# Reshaping a minibinder against ribonuclease H

The starting design was a 66-residue helical minibinder directed at a bacterial ribonuclease H. Nothing was measured in a laboratory: all structures were computed, and each effect was judged from the predicted interface.

Target sequence: MTGKAEIYIDGSSRGNPGPGGIGIYIKAGDDEFRISEPIGSVTNNEAEYQALIRALEEAKRLNLDEILIKTDSSLLANQILGNYRIKSRKIVPLYRRVIKLLSNFRYKILLIPREENRIANNLALNASLTSG

Starting design: QEYDKLSEAQRQLMERFLEENPGLSRNLRRLVENLFYNYRPFRDPSQSQRFLRIIRRILREFREVQ

A model of the two together, with the target as the first chain:
């Protein structure tokens, strides 16, 4: 796929809340990028949002235009697509940040099985182990 | 994969929606287009109406925050 990127994301926490990490794997043509970062104590949903925010910031830095976002989080996907309303005070600002960042792209969000997200899962897990 | 294409019916629905909402900023127009691109190609009219209500709700939230 020329000019497009696949972006795999995962946010992990050990506990809800607990020590968290994010994992991001970007395939853009022949280039691959991996991000593994601890994010402190977060809920699972917060970790997923922070993973998506960091991925979108990187996509912008890379000047990507069209992105296919792959997540194994049904909650995240449905919240971003508007199927679920967001009432949590912690999530609302993250949601608004995501939507603002998404306006820079032509995007699709795909909910994928966890088995298809192993690279991002491992990156997030490894990061969460250094978080706490 | 052809995730970046709308069916003709989806395109027509999107175009009509944008015509009915001519005051949208460029960013909000982009948001609407992206939501349509993520819309499942399921042709049940009740699903389409629920989807349009979701879009209108999101737009109200963002017009107030911008």
């Amino acid at each position: 796929m020329t000019g497009k990127a696949e972006i795999y994301i995962d946010g992990s926490s050990r506990g809800n809340p607990g020590p968290g990490g994010i994992g991001i794997y970007i395939k853009a043509g022949d280039d691959e990028f991996r991000i593994s970062e601890p994010i402190g104590s977060v809920t699972n949903n917060e970790a997923e949002y922070q993973a998506l925010i960091r991925a979108l910031e990187e996509a912008k830095r890379l000047n990507l235009d069209e992105i296919l976002i792959k997540t194994d989080s049904s909650l995240l996907a449905n919240q971003i697509l508007g199927n679920y309303r967001i009432k949590s005070r912690k999530i609302v600002p993250l949601y608004r940040r995501v939507i603002k960042l998404l306006s820079n792209f032509r995007y699709k969000i795909l909910l994928i099985p966890r088995e298809e997200n192993r690279i991002a899962n491992n990156l997030a897990l490894n990061a969460s182990l250094t978080s706490g | 994969q052809e995730y970046d294409k709308l069916s003709e019916a989806q395109r027509q629905l999107m175009e009509r929606f944008l015509e009915e909402n001519p005051g949208l900023s460029r960013n909000l127009r982009r948001l609407v287009e992206n939501l349509f691109y993520n819309y499942r190609p399921f042709r049940d009219p009740s699903q389409s109406q629920r989807f349009l209500r979701i879009i209108r709700r999101i737009l109200r939230e963002f017009r107030e925050v911008q």

Target residues are labelled as such throughout; all others belong to the binder. The binder's second helix lay along a target strand, where Asn34 hydrogen-bonded to the backbone of target Phe105 and Tyr107, and Asn38 to that of target Tyr107 and Ile109. The third helix covered a target loop at Gly82 and Arg85 and a target helix at Arg96 and Ile99.

## Design 1

The predicted outcome of Asp4→Gly, Tyr37→Arg and Ile55→Phe was a large loss of binding. Asp4 had made a backbone hydrogen bond to target Arg106, Tyr37 had rested against the same residue, and Ile55 had lacked a steady partner. The variant could not be placed reliably, but two adjacent arginines may have repelled each other.

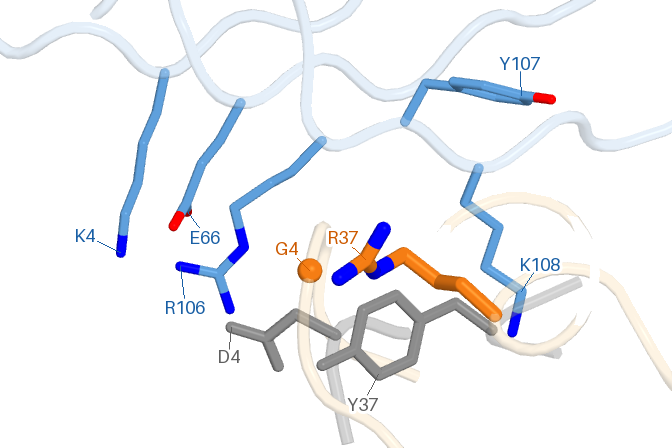
Tyr37→Arg and Asp4→Gly near target Arg106, Tyr107 and Lys108, with old side chains gray, new ones orange and target residues blue. Throughout, dashed lines are the polar contacts of just the one model drawn; the description keeps to bonds found in a majority of the models.

## Design 2

For Tyr3→Val, Asn34→Gln and Tyr37→Ser, the takeaway was that predicted binding deteriorated sharply. No dependable complex emerged. Smaller side chains may have sacrificed the tyrosines' packing against target Leu68 and Arg106, while the longer glutamine may have misaligned the backbone hydrogen bonds.

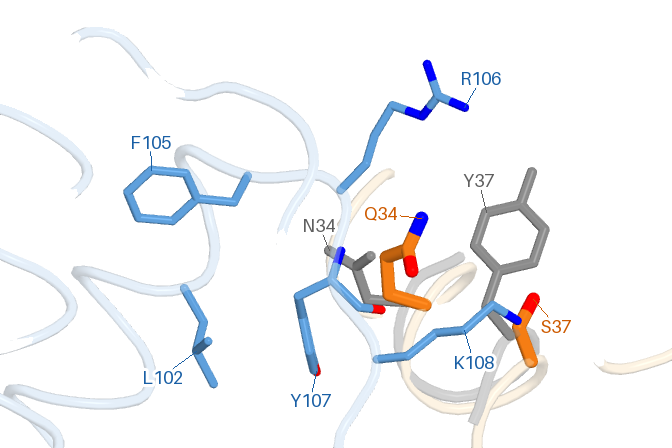
Asn34→Gln and Tyr37→Ser near target Phe105, Arg106 and Tyr107.

## Design 3

Tyr37→Arg with Glu61→Ala seemed to diminish predicted affinity greatly, leaving the binder's position uncertain. Alanine could not keep Glu61's salt bridge to target Arg85. Arg37 had also featured in design 1, making it a suspect, though it was never tested alone.

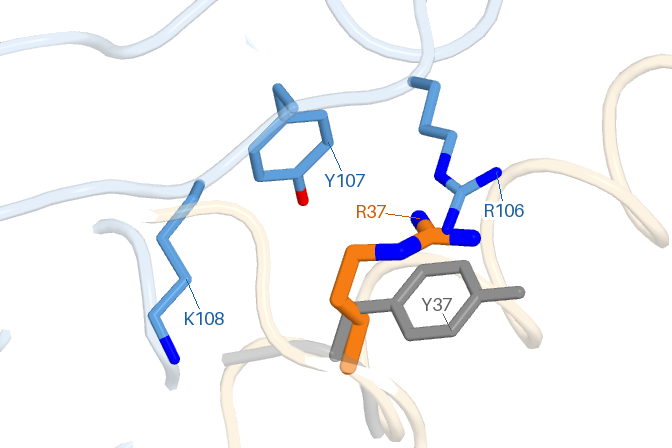
Tyr37→Arg near target Arg106, Tyr107 and Lys108.

## Design 4

The computed outcome of Arg30→Glu, Asn38→Lys and Arg57→Asn was a severe loss of binding, with no credible placement. Arg30 had leaned on target Phe105, and Arg57 had hydrogen-bonded to the backbone of target Gly82. Asn38's amide could both donate and accept hydrogen bonds along the strand, a role lysine probably could not fill.

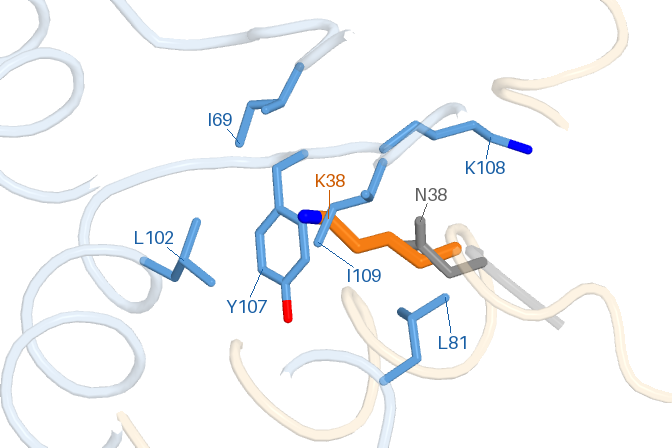
Asn38→Lys, overlaid on the earlier pose, near target Leu81, Tyr107 and Ile109.

## Design 5

With Tyr3→Ile, Glu61→Ala, Phe62→Tyr and Val65→Ala, predicted binding improved, and this design became the current lead. In the N-terminal loop, Ile3 lay against target Glu66 and Lys108. On the third helix, Ala61 traded the salt bridge for packing against target Tyr95, Tyr62 reached beyond target Ile99 to Lys100 and Ser103, and Ala65 touched target Lys100 as well as Arg96. Arg30 also gained a hydrogen bond to the backbone of target Asn104. The alanines may have let the helices sit closer, but no replacement was isolated.

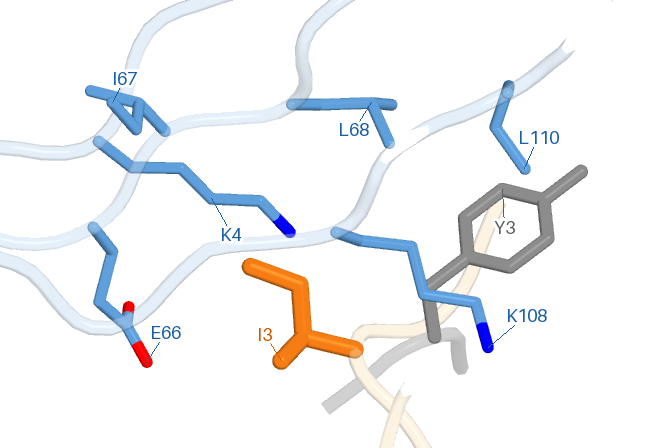
Tyr3→Ile near target Glu66, Leu68 and Lys108.

## Design 6

Asn38→Asp, Arg50→Met and Arg57→Lys appeared to cut predicted affinity drastically, and no reliable arrangement was found. Aspartate lacks asparagine's hydrogen-bond donor, which may have broken the pairing with the target strand. Lysine may also have replaced Arg57 poorly at target Gly82; Arg50 had only grazed target Asn83.

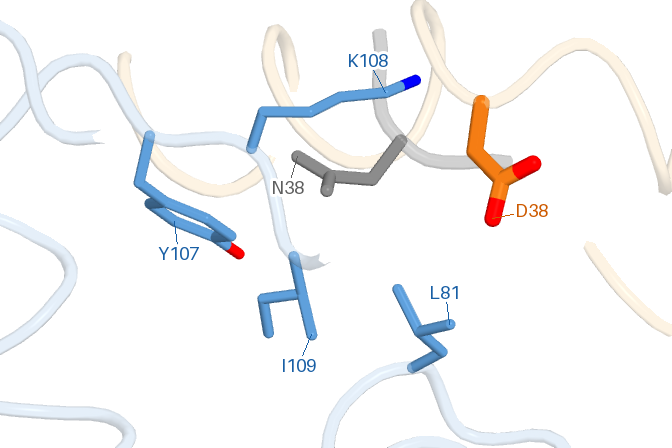
Asn38→Asp, overlaid on the earlier pose, near target Tyr107 and Ile109.

## Design 7

The predicted outcome of Leu18→Phe, Pro45→Glu and Glu64→Ala was a gain in binding, and all three were carried forward. Ala64 still touched target Arg96 but gave up a salt bridge to it. Positions 18 and 45 made no steady target contact before or after. Elsewhere, Leu31 met target Ile99 and Tyr39 hydrogen-bonded to the backbone of target Leu81, suggesting an indirect adjustment of fit.

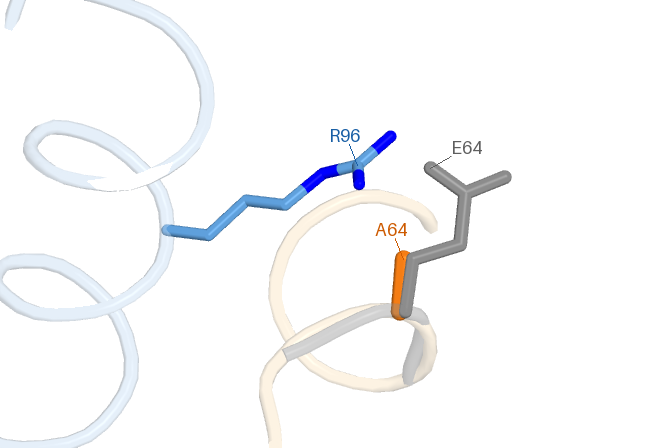
Glu64→Ala beside target Arg96.

## Design 8

For Arg30→Glu, Arg57→Asp, Ile58→Lys and Tyr62→Ile, the result was that modelled binding deteriorated badly. The complex was too uncertain to interpret. Acidic side chains presumably could not replace the arginines as donors to the target backbone, and Lys58 put a charge where Ile58, alongside Tyr62, had covered hydrophobic target Ile99.

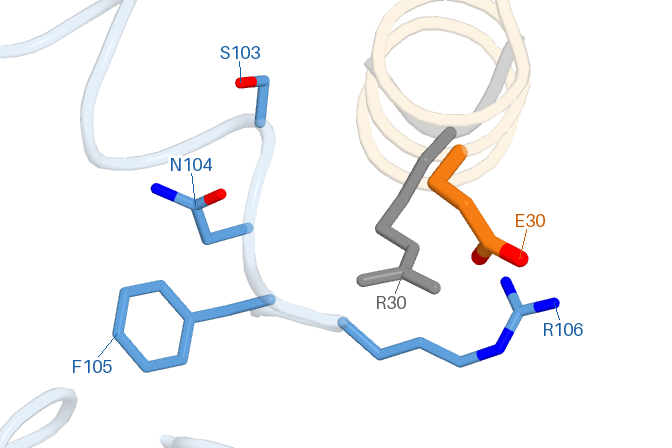
Arg30→Glu, overlaid on the earlier pose, near target Asn104 and Phe105.

## Design 9

Asn27→Ser, Arg30→Thr and Glu33→Gln seemed to diminish predicted affinity. Ser27 only brushed target Ser103, where Asn27 had packed, and Thr30 lost the hydrogen bond to target Asn104 and most contact with target Phe105. Position 33 had no steady partner in either form. The shorter side chains probably lacked the necessary reach.

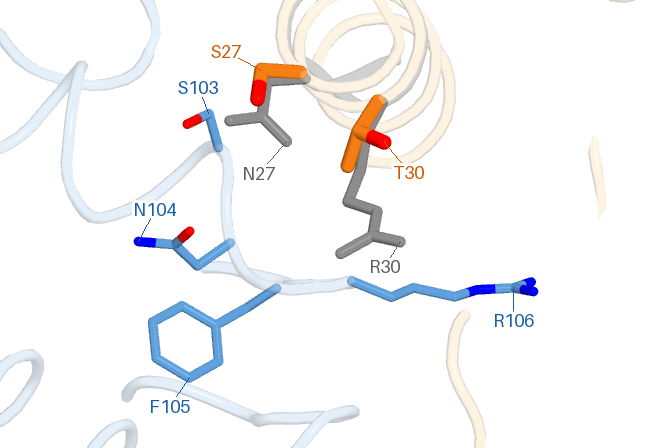
Arg30→Thr and Asn27→Ser near target Ser103, Asn104 and Phe105.

## Design 10

The computed outcome of Asp4→Gly and Ile58→Val was a gain in binding, making this the current lead. Asp4 had already lost its steady target contact, and glycine added none. Val58 met target Ile99 as isoleucine had, so the contacts did not explain the gain.

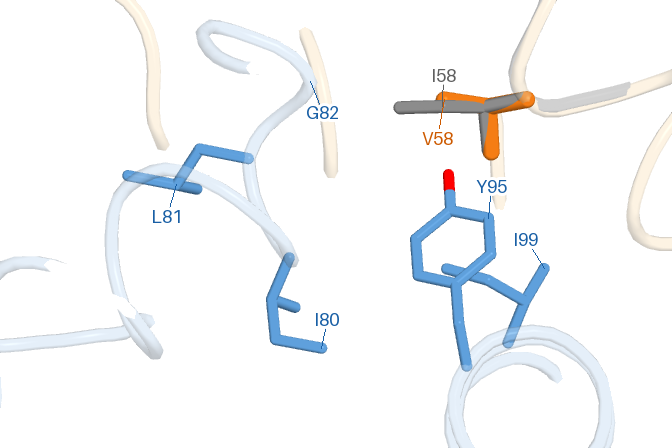
Ile58→Val near target Leu81, Tyr95 and Ile99.

## Design 11

With Tyr39→Ala and Ser48→Val, predicted binding improved, and both entered the current lead. Loop residue Tyr39 had by now only skimmed target Asn83, and neither new residue touched the target steadily. An effect on the binder's own fold was possible but unproven.

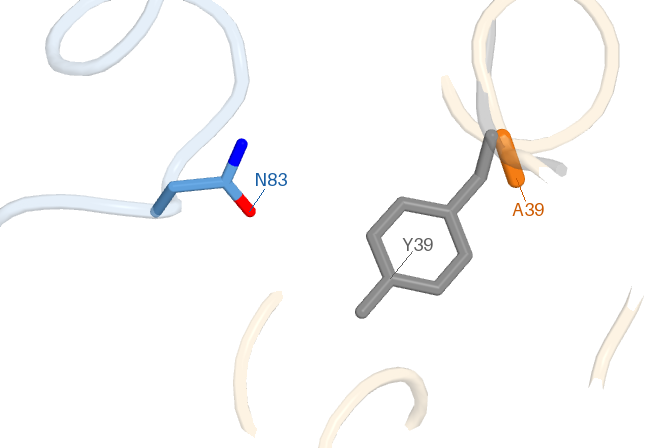
Tyr39→Ala beside target Asn83.

## Design 12

Leu35→Tyr and Tyr62→Asp appeared to weaken predicted affinity severely, with no trustworthy placement. Aspartate removed the ring that had covered target Ile99, Lys100 and Ser103, and its charge probably suited that partly hydrophobic surface poorly. Tyr35 may have crowded target Leu81 and Tyr107, which leucine had lightly touched.

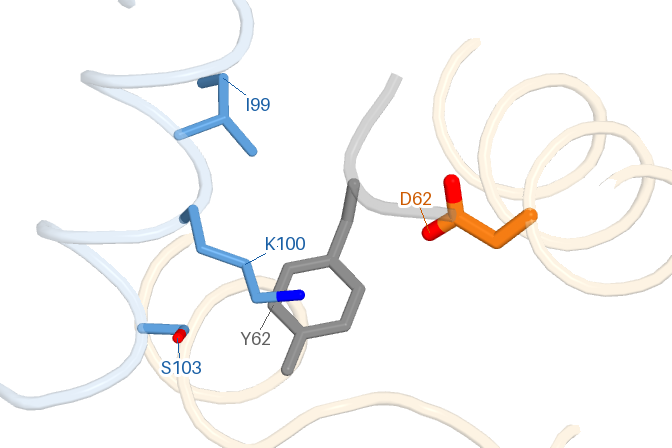
Tyr62→Asp, overlaid on the earlier pose, near target Ile99, Lys100 and Ser103.

## Design 13

The predicted outcome of Phe51→Val and Ala61→Glu was a loss of binding. Glu61 stayed against target Tyr95 and added a salt bridge to target Arg96, yet Leu31 lost contact with target Ile99. Position 51 had no steady target partner, so either glutamate's bulk or altered packing within the binder may have outweighed the new charge pair.

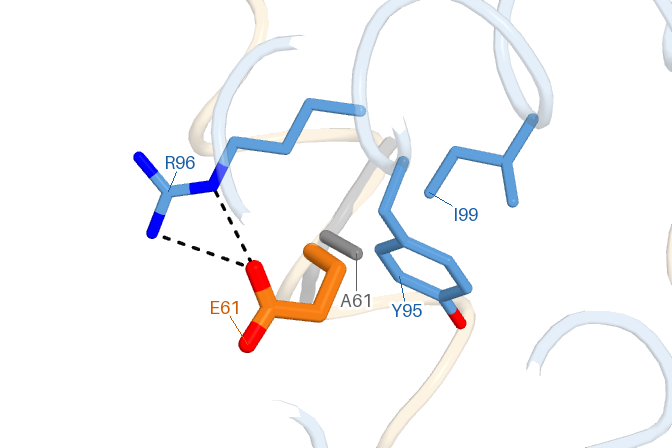
Ala61→Glu near target Tyr95, Arg96 and Ile99.

## Design 14

For Gln12→Ala and Ser46→Ala, the takeaway was that predicted binding held steady. These positions, on the first and third helices, engaged the target neither before nor after. The current lead was unchanged.

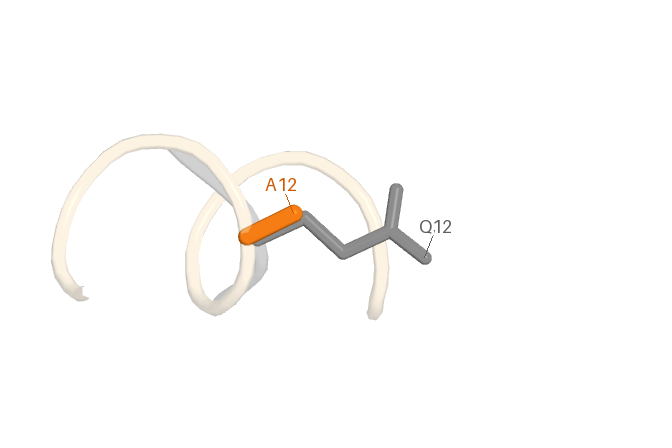
Gln12→Ala, with no target residue close enough to draw.

## Design 15

Leu31→Ile, Asn38→His, Ile54→Glu and Ala61→Ser seemed to diminish predicted affinity greatly, and the binder sat differently. His38 left the strand for the backbone of target Ile86, Ile31 moved to target Gly82, Glu54 grazed target Lys100, and Ser61 hydrogen-bonded to the backbone of target Leu102 and Phe105. Losing Asn38's hydrogen bonds may have contributed to the shift.

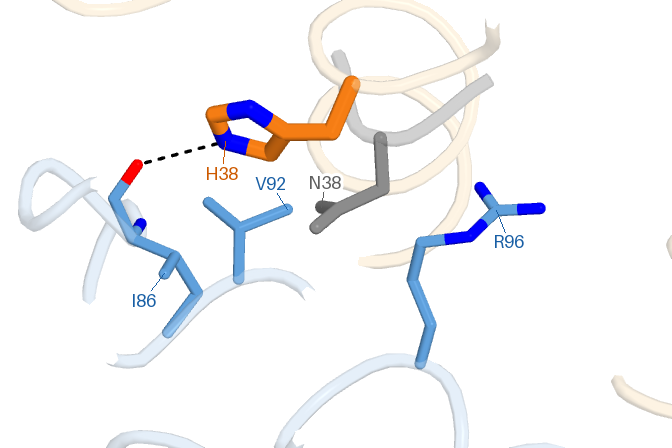
Asn38→His near target Ile86, Val92 and Arg96, with the earlier binder overlaid on this design's pose.

## Design 16

The computed outcome of Leu35→Thr and Ile54→Asn was a large loss of binding. Thr35 lost leucine's slight contacts, and Arg57 no longer lay against target Arg85. Asn54 remained on target Gly82 and even added a hydrogen bond to the backbone of target Leu81. Both replacements made nonpolar positions polar, perhaps loosening the packing behind the interface.

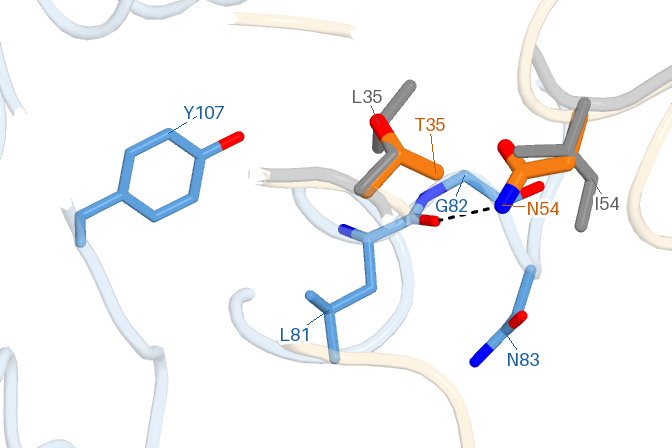
Ile54→Asn and Leu35→Thr near target Leu81, Gly82 and Tyr107.

## Design 17

With Leu31→Ala, Arg50→Asn and Ala65→Asp, predicted binding deteriorated. Ala31 no longer reached target Ile99 and Ser103, and Asn50 lost the hydrogen bonds that Arg50 made to target Asn83 in the current lead. A new salt bridge from Asp65 to target Lys100 apparently did not compensate.

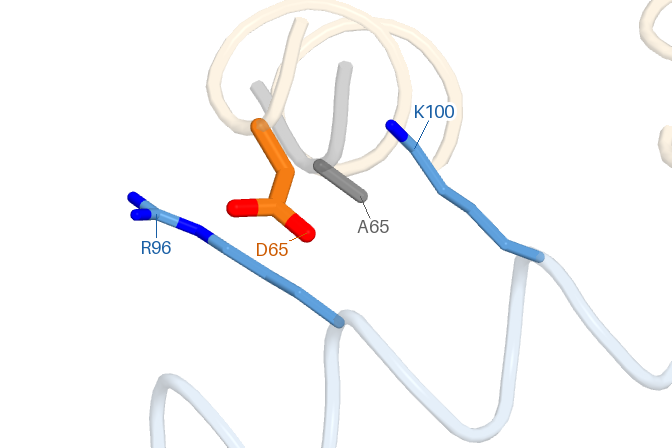
Ala65→Asp near target Arg96 and Lys100.

## Design 18

Gln1→Leu, Arg30→Trp, Tyr37→Phe and Ala65→Leu appeared to reduce predicted affinity sharply, leaving no convincing complex. Gln1 had rested on target Leu68 and Leu110, and Tyr37 on target Arg106. Tryptophan may have forfeited the hydrogen bond to target Asn104, and Leu65 may have crowded target Arg96 and Lys100.

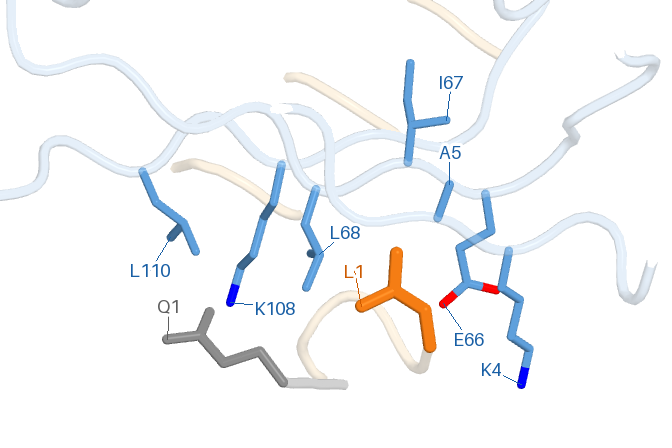
Gln1→Leu, overlaid on the earlier pose, near target Leu68 and Leu110.

## What the target wanted from a binder

Design 11 was the best overall, with far better predicted binding than the start. It combined the replacements from designs 5, 7, 10 and 11.

Final sequence: QEIGKLSEAQRQLMERFFEENPGLSRNLRRLVENLFYNARPFRDESQVQRFLRIIRRVLRAYRAAQ

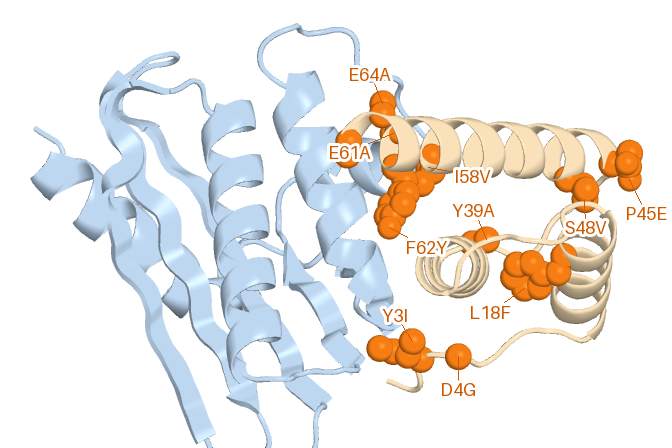
The final complex, with the target pale blue, the binder pale orange and side chains differing from the start as orange spheres.

The predictions favored side chains that hydrogen-bonded to the target's exposed backbone: asparagines at 34 and 38, and arginines at 30, 50 and 57. Around these they favored Leu31, Val58 and Tyr62 over target Ile99, Ile3 and Tyr37 against the target strands, and nonpolar residues at 35 and 54. Small alanines at 61, 64 and 65 suited the face opposite the target helix.

The predictions disfavored designs that replaced the anchoring asparagines, shortened positions 30 or 31, or placed charges at 37, 58 or 62. An added salt bridge or hydrogen bond did not ensure better predicted binding. Because every design combined replacements, these preferences for individual positions remained inferences.